# Tuning a helical minibinder against a MarR-type protein

The starting design was a 67-residue minibinder that laid two helices against its target, an HTH marR-type domain-containing protein.

Target sequence: MNDIDAPLPPDVLARRLTEVYDLVGPLYRRAQRGVEQGLAADGLSVGVRAVLTMLRRGGPMTVPQMGRAQAISRQFVQRMVNEAAALDLVESIPNPAHRRSSLIRLTDRGRAAIDGVLDREHRLLREVGSDLTDADVTTCLRVLGAMLTALDHVADA

Starting design: MSKEERRRIKRRIKELKLEVYHLSKPRYNAHSSGKLSDEEAEEAFKEYDRKKAEIEKQIAELEEKLQ

Predicted starting complex, target first:
């Protein structure tokens, strides 16, 4: 049988993952440049965008839930929620599961704003125009996910 | 004012708005680890607010010219 699917030895794996890592920065910068004009024009900060994205994908959340989802402090999330609320993009609603906490949810304006951002990103990615397959993308997601998980544990050591 | 001058002002406003967006990146990145002290977090908020206010004042002045 072909050994192409066998796990790589640690030193070989490190070299190969370095190749992946070296692409992350340039990819991020180019992708962000493509959508940043729209975000800036809408007055959205990076943190507010992160809040809106979480709420769009997961529905109403408490501030502590959002902090855990993004590995950021509750204080920072609360500040971003306040900024988003000042723009009428989010609102607090009662939390039936816990009387002392509030759920944060998107307003209609907030949903329109984040949908506009996501639509612009989708249009940018359609321009890639390559022969990439679902299997290629699935493998890429697995590799990047494994790196994120492993590096999270290293930072804690 | 001339058509060219109006286009230059609009371009400058877009550049300044983009600069405000870029100011939010270091603030977000610093808090994404969850390791800032309360004092460090407050200083980061104040620095962002101060720089943003300076740029927004410039934007407002340029927008006034366009009326």
């Amino acid at each position: 049988m072909n050994d192409i699917d066998a796990p790589l030895p640690p030193d070989v794996l490190a070299r190969r993952l370095t190749e992946v890592y070296d692409l992350v920065g340039p990819l991020y910068r180019r992708a962000q440049r493509g959508v940043e004009q729209g975000l800036a024009a809408d007055g959205l900060s990076v943190g507010v965008r992160a809040v809106l994205t979480m709420l769009r994908r997961g529905g109403p959340m408490t501030v502590p839930q959002m902090g855990r989802a993004q590995a950021i402090s509750r204080q920072f999330v609360q500040r971003m929620v306040n900024e988003a609320a000042a723009l009428d993009l989010v609102e607090s609603i009662p939390n039936p599961a816990h009387r002392r906490s509030s759920l944060i949810r998107l307003t209609d304006r907030g949903r329109a704003a984040i949908d506009g951002v996501l639509d612009r990103e989708h249009r940018l990615l359609r321009e890639v125009g390559s022969d990439l397959t679902d299997a290629d993308v699935t493998t890429c997601l697995r590799v990047l996910g494994a790196m994120l998980t492993a590096l999270d544990h290293v930072a804690d050591a | 004012m001339s058509k060219e001058e109006r286009r230059r002002i609009k371009r400058r406003i877009k550049e300044l708005k983009l600069e405000v967006y870029h100011l939010s990146k270091p603030r977000y990145n610093a808090h994404s680890s969850g390791k800032l002290s309360d004092e460090e977090a407050e200083e980061a908020f104040k620095e962002y607010d101060r720089k943003k206010a300076e740029i927004e004042k410039q934007i407002a002045e340029l927008e006034e010219k366009l009326q």

Every structure and every effect on binding described here was computed, not measured.

On the binder's first helix, Lys17, Leu18 and Tyr21 covered the target around Ala40, while Lys25 paired with target Glu36. Further along, Ser24 and Tyr28 sat against target Val46, and Arg27, Tyr28 and His31 gathered around target Phe76. From the second helix, Phe45 also touched that ring, and Asp49 formed a salt bridge with target Arg79.

## 1. Ala41

Glycine in place of Ala41, on the second helix, was computed to be neutral, so the starting design remained the parent sequence. Both residues only grazed target Gln75, which suggests the methyl group contributed little. A new hydrogen bond from binder His31 to target Ser73 brought no evident benefit.

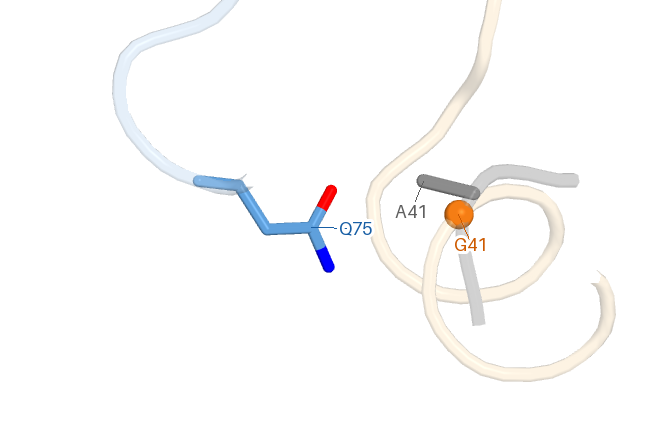
Glycine (orange) in place of Ala41 (gray), with target Gln75 (blue). The close-ups each come from a single predicted structure, whose polar contacts are dashed; the text goes by what most predictions agree on, which may be fewer bonds.

## 2. His22, Lys25 and Phe45

Arginines in place of His22 and Lys25, with leucine in place of Phe45, were computed to be unfavorable and were dropped. Arg22 gained a salt bridge to target Glu36, Arg25 preserved the lysine's contacts, and Leu45 reached target Gln75 as well as Phe76 and Arg79. These contacts did not explain the setback.

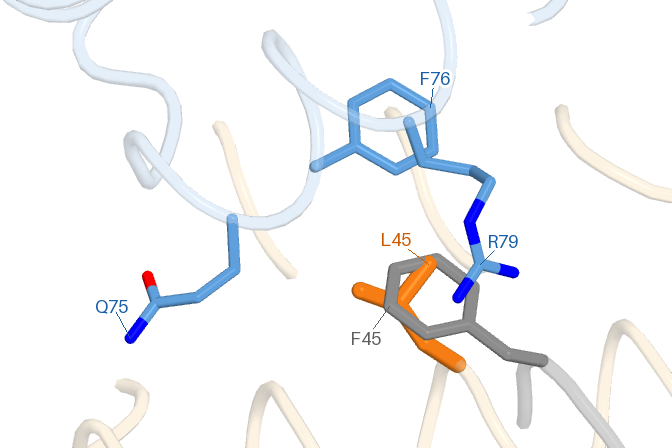
Leucine in place of Phe45, with target Gln75, Phe76 and Arg79.

## 3. Ser33

With threonine in place of Ser33, the prediction was essentially unchanged, and the parent sequence stood. Neither side chain at this first-helix position engaged the target steadily, although binder Ser24 lost its packing against target Val46.

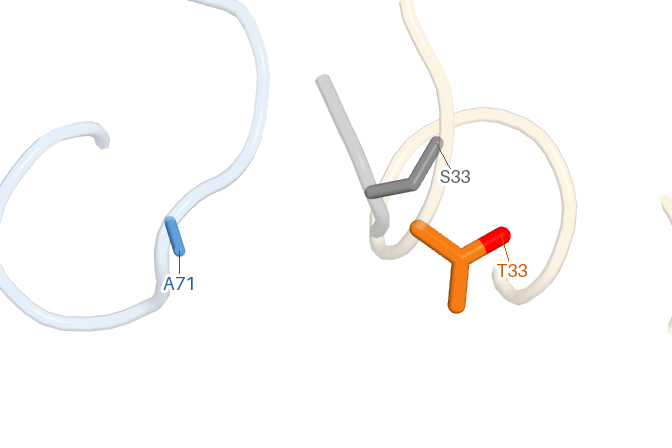
Threonine in place of Ser33, with target Ala71.

## 4. Arg27, Tyr28 and Phe45

A mutant with tyrosine in place of Arg27, methionine in place of Tyr28 and leucine in place of Phe45 was computed to be favorable and became the parent sequence.

All three new side chains lay against target Phe76. Tyr27 gave up the arginine's contact with target Met80 and its salt bridge to Glu83. Met28 kept the packing against target Val46, Gly47 and Ala50 but lost the hydrogen bond to Gln70, while Leu45 added target Gln75. Nearby, binder Tyr21 gained hydrogen bonds to target Arg49 and the Val46 backbone, and binder Ser24 moved its hydrogen bond from the target backbone at Val46 to Gly47.

A more pliable, largely nonpolar surround for Phe76 may have let the first helix settle better, but no single replacement could be credited.

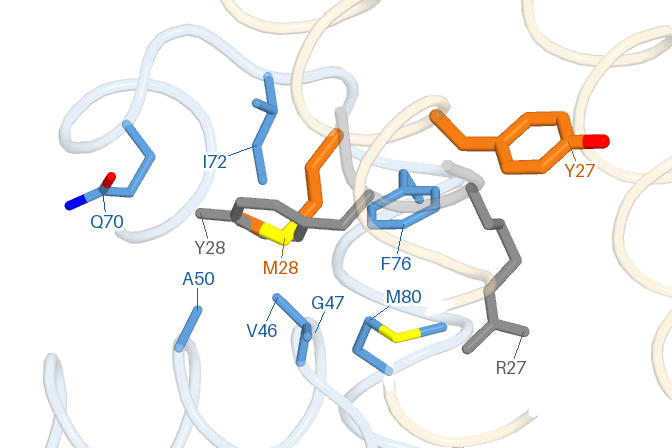
Methionine in place of Tyr28 and tyrosine in place of Arg27, with target residues including Val46, Gln70, Phe76 and Met80.

## 5. His22

Taken alone, arginine in place of His22 was computed to be neutral and was not kept. A hydrogen bond from the first helix to target Glu36 became a salt bridge, perhaps an even trade given the cost of desolvating and ordering a long charged side chain.

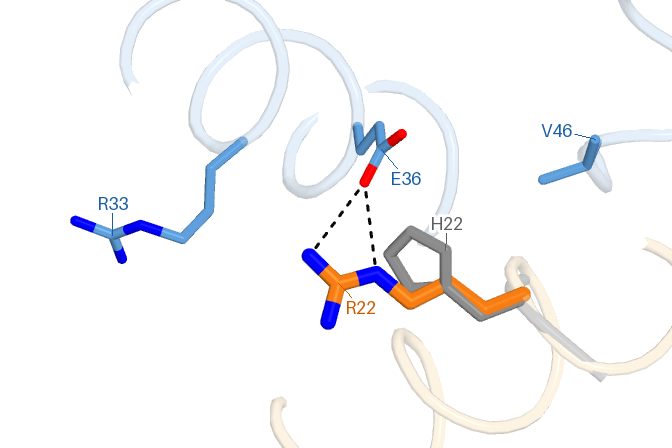
Arginine in place of His22, with target Arg33, Glu36 and Val46.

## 6. Ser24

Histidine in place of Ser24, on the first helix, was computed to be unfavorable. The serine had hydrogen-bonded to the backbone of target Gly47 and touched Phe76, whereas histidine rested on Met80. Binder Met28 also lost target Val46 and Phe76, and binder Tyr48 lost Met80. The ring was probably too large for so close an approach, and serine stayed.

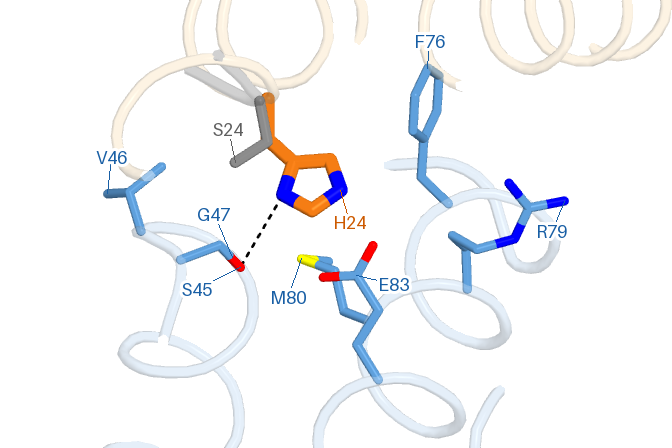
Histidine in place of Ser24, with target residues including Gly47, Phe76 and Met80.

## 7. Lys17, Met28 and Asp49

Aspartate in place of Lys17, phenylalanine in place of Met28 and serine in place of Asp49 were together computed to be strongly unfavorable, and were discarded. The mutant could not be placed reliably on the target. The original residues had supplied packing on target Ala40, packing around Phe76 and the salt bridge to Arg79, respectively, and disturbing any of these might have mattered.

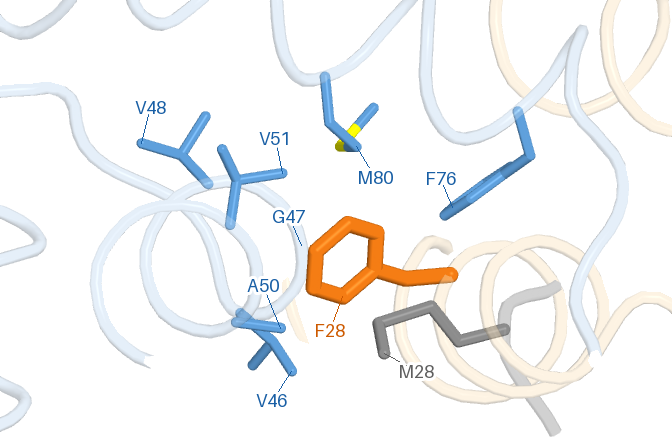
Phenylalanine in place of Met28, laid onto the parent's pose, with target residues including Val46, Ala50 and Phe76.

## 8. Tyr21

The prediction for alanine in place of Tyr21 was unfavorable, so tyrosine was retained. This first-helix residue had spread across target Glu36, Leu39, Ala40, Leu44, Ser45 and Val46 and hydrogen-bonded to Arg49. Alanine kept only the Ala40 contact and the backbone hydrogen bond to Val46. New contacts from the second helix to target Arg79 apparently could not make up for the missing ring and hydroxyl.

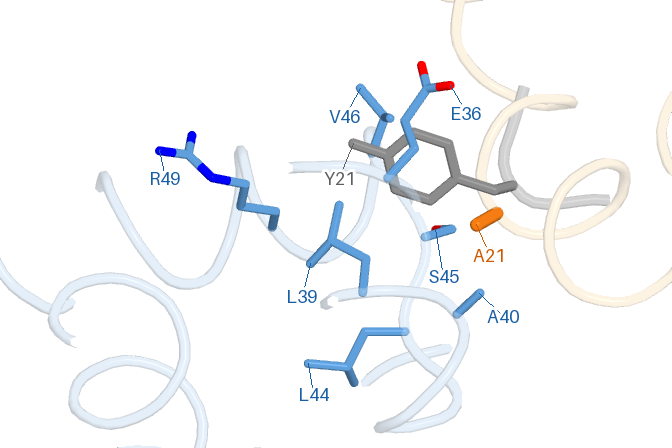
Alanine in place of Tyr21, with target residues including Leu39, Ala40, Val46 and Arg49.

## 9. Tyr21, His22 and Tyr48

Tryptophans in place of Tyr21 and Tyr48, with methionine in place of His22, were computed to be highly unfavorable and went no further. No trustworthy pose emerged. In the parent sequence, Tyr21, His22 and Tyr48 had hydrogen-bonded to target Arg49, Glu36 and Glu83, respectively, so altered polar groups and added bulk were both plausible causes.

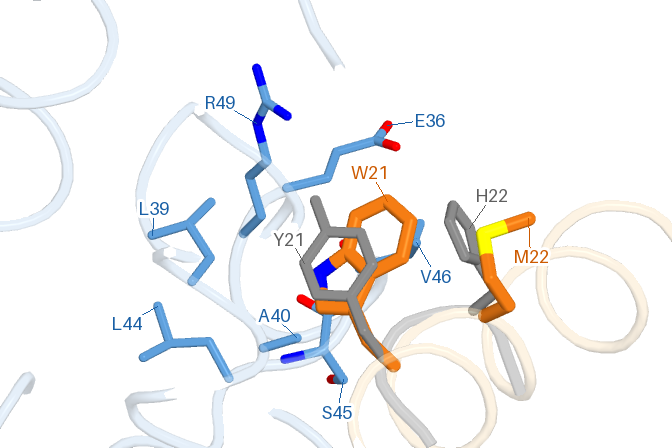
Tryptophan in place of Tyr21 and methionine in place of His22, laid onto the parent's pose, with target residues including Glu36, Val46 and Arg49.

## 10. His31

Tyrosine in place of His31 made no appreciable computed difference, and histidine stayed. Reaching from the first helix to a target loop, tyrosine kept Ile72 and Ser73 and added Ala71, but lost Phe76 and the hydrogen bond to Ser73. The gains and losses may have cancelled.

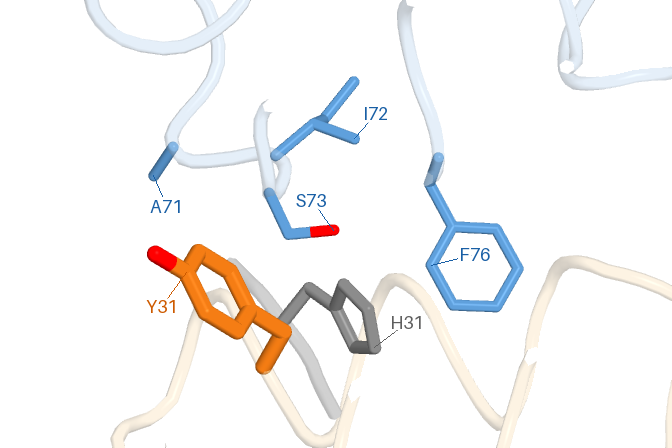
Tyrosine in place of His31, with target Ala71, Ile72, Ser73 and Phe76.

## 11. Ala44

Leucine in place of Ala44, on the second helix, was computed to be favorable and joined the parent sequence. Neither residue touched the target steadily, so the effect was presumably indirect. Binder His31 gained a backbone hydrogen bond with target Ser73, and binder Leu45 gained one to target Arg79, while binder Met28 lost target Val46. The larger side chain may have adjusted the packing between the binder's helices.

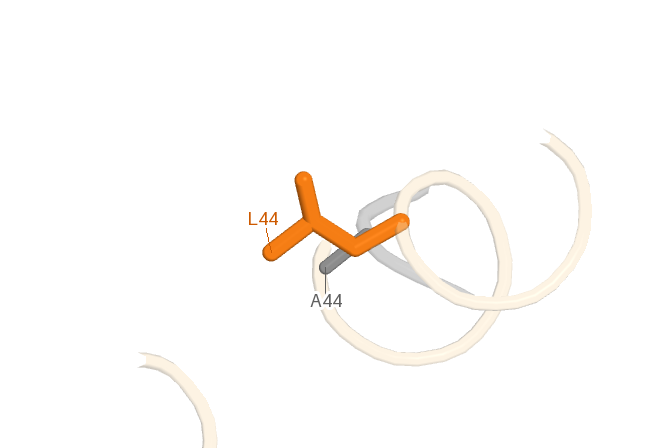
Leucine in place of Ala44, with no target residue near enough to be drawn.

## 12. Lys17, Met28 and His31

Combining valine in place of Lys17, isoleucine in place of Met28 and aspartate in place of His31 was computed to be very unfavorable, and the parent sequence stood. Without a dependable pose, the cause remained uncertain. Valine and isoleucine branch near the backbone and suit helices less well, while aspartate lacks the ring that His31 had set against target Ser73 and Phe76.

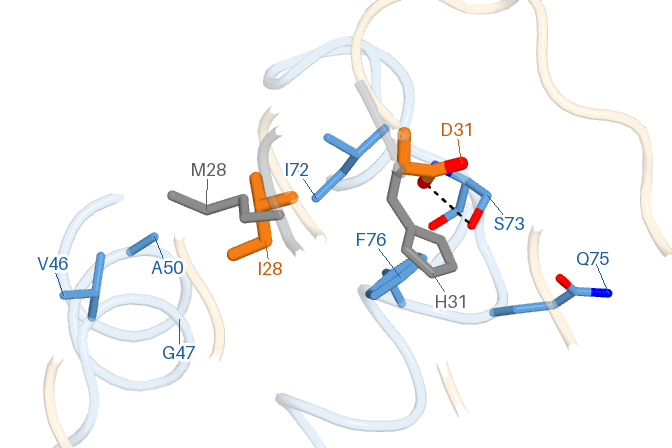
Aspartate in place of His31 and isoleucine in place of Met28, with target residues including Ile72, Ser73 and Phe76.

## 13. His22

On the updated parent sequence, arginine in place of His22 was again computed to be neutral and was left out. As before, the hydrogen bond to target Glu36 became a salt bridge, suggesting that histidine already served this carboxylate adequately.

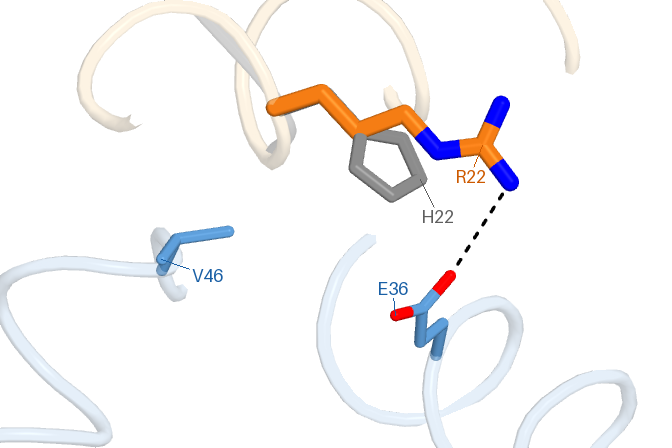
Arginine in place of His22, with target Glu36 and Val46.

## 14. Lys25

Arginine in place of Lys25 left the prediction about level and was not adopted. Both residues leaned from the first helix onto target Val46, probably through the aliphatic stretch they have in common. Binder Ser24 lost contact with target Met80 at no evident cost.

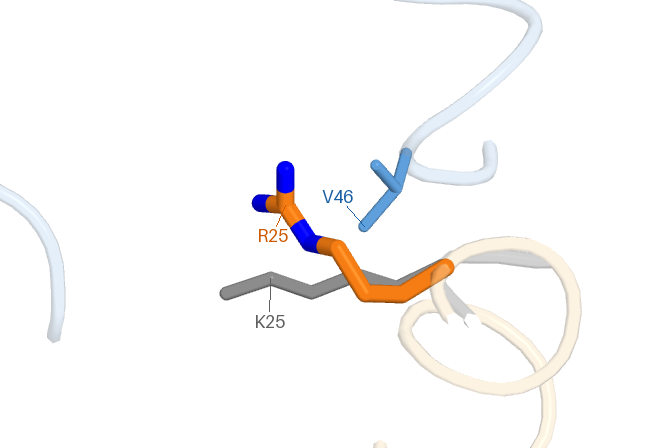
Arginine in place of Lys25, with target Val46.

## 15. Lys3, Lys14 and Lys25

Glutamate in place of Lys3, alanine in place of Lys14 and arginine in place of Lys25 were computed to be neutral overall, and none was kept. Positions 3 and 14, earlier on the first helix, made no lasting target contact before or after, and Arg25 still met target Val46.

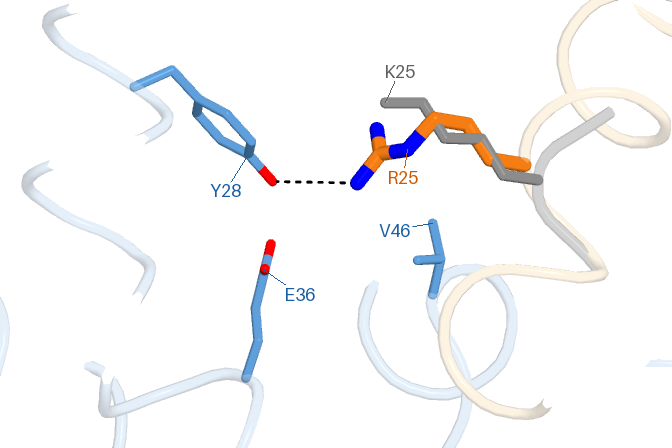
Arginine in place of Lys25, with the target's Tyr28, Glu36 and Val46.

## 16. Lys10, Lys25 and Glu64

For glutamate in place of Lys10, arginine in place of Lys25 and alanine in place of Glu64, the computed effect was negligible, leaving the parent sequence intact. The two charge changes, one on each helix, lay outside the interface, and Arg25 maintained the packing against target Val46.

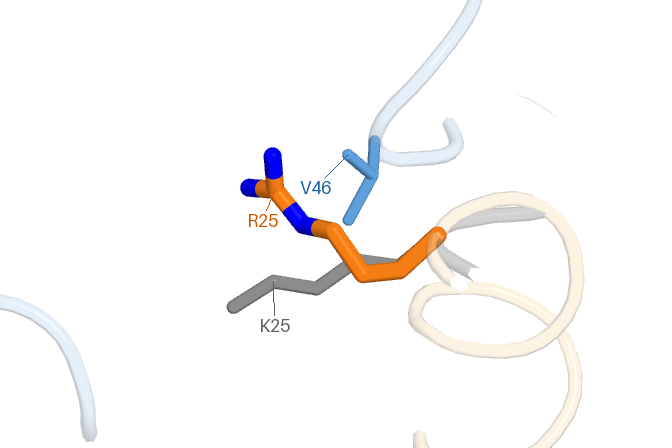
Arginine in place of Lys25, with target Val46.

## 17. Leu18, His22 and Met28

Valine in place of Leu18, tyrosine in place of His22 and phenylalanine in place of Met28, all on the first helix, were computed to be strongly unfavorable and were rejected. Leucine had covered target Glu36, Gln37 and Ala40, whereas the shorter valine only brushed Glu36 and Ala40. Binder Tyr21 also lost its hydrogen bond to target Arg49. Tyr22 still bonded to target Glu36, and Phe28 still touched target Ile72 and Phe76, so the visible losses lay around binder positions 18 and 21, although no replacement could be singled out.

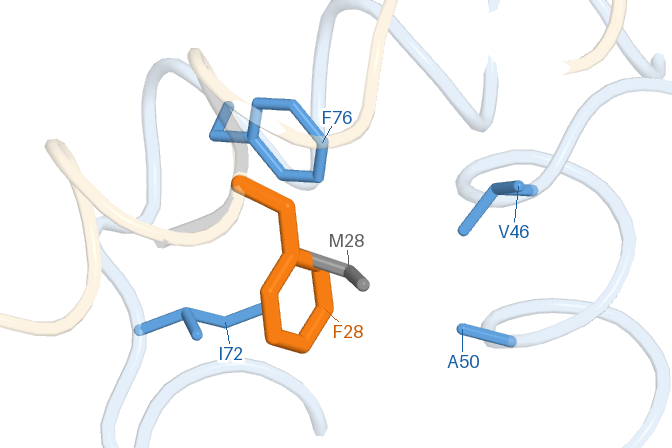
Phenylalanine in place of Met28, with target Val46, Ala50, Ile72 and Phe76.

## The final design and what the target wants

The best design was mutant 11, computed to be far more favorable than the start, with a confidently predicted interface. It carried tyrosine in place of Arg27, methionine in place of Tyr28, and leucines in place of Ala44 and Phe45.

Final design: MSKEERRRIKRRIKELKLEVYHLSKPYMNAHSSGKLSDEEAEELLKEYDRKKAEIEKQIAELEEKLQ

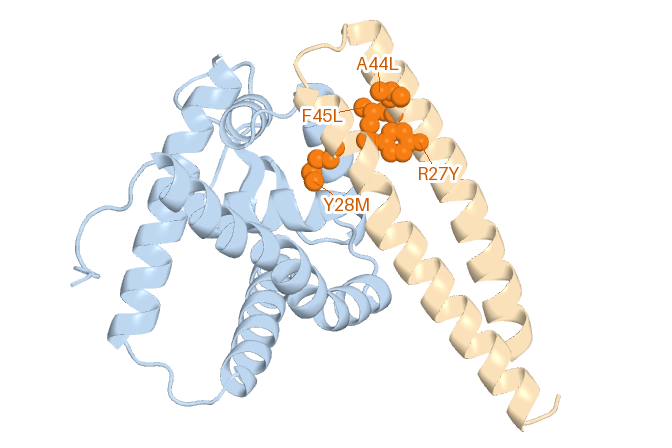
The final complex, with the target pale blue, the binder pale orange and side chains that differ from the start as orange spheres.

The predictions favored a binder that covered two target patches. At the first, from Glu36 to Arg49, they favored tyrosine at binder position 21 for broad packing and a hydrogen bond, with Leu18 alongside and a small serine at 24 close to the target backbone. At the second, around target Phe76, they favored the largely nonpolar combination of Tyr27, Met28 and Leu45, with leucine at binder position 44 apparently helping indirectly. Histidine or tyrosine served at 31. Polar contacts from the second helix completed the modelled interface, though none was tested alone: binder Glu42 and Asp49 met target Arg79, and binder Tyr48 and Lys52 met target Glu83.

The predictions argued against alanine at binder position 21 and histidine at 24. Phenylalanine or isoleucine at 28 and tryptophans at 21 and 48 also warranted caution, although they appeared only alongside other replacements. Arginine at 22 or 25 and charge changes away from the interface offered no predicted gain.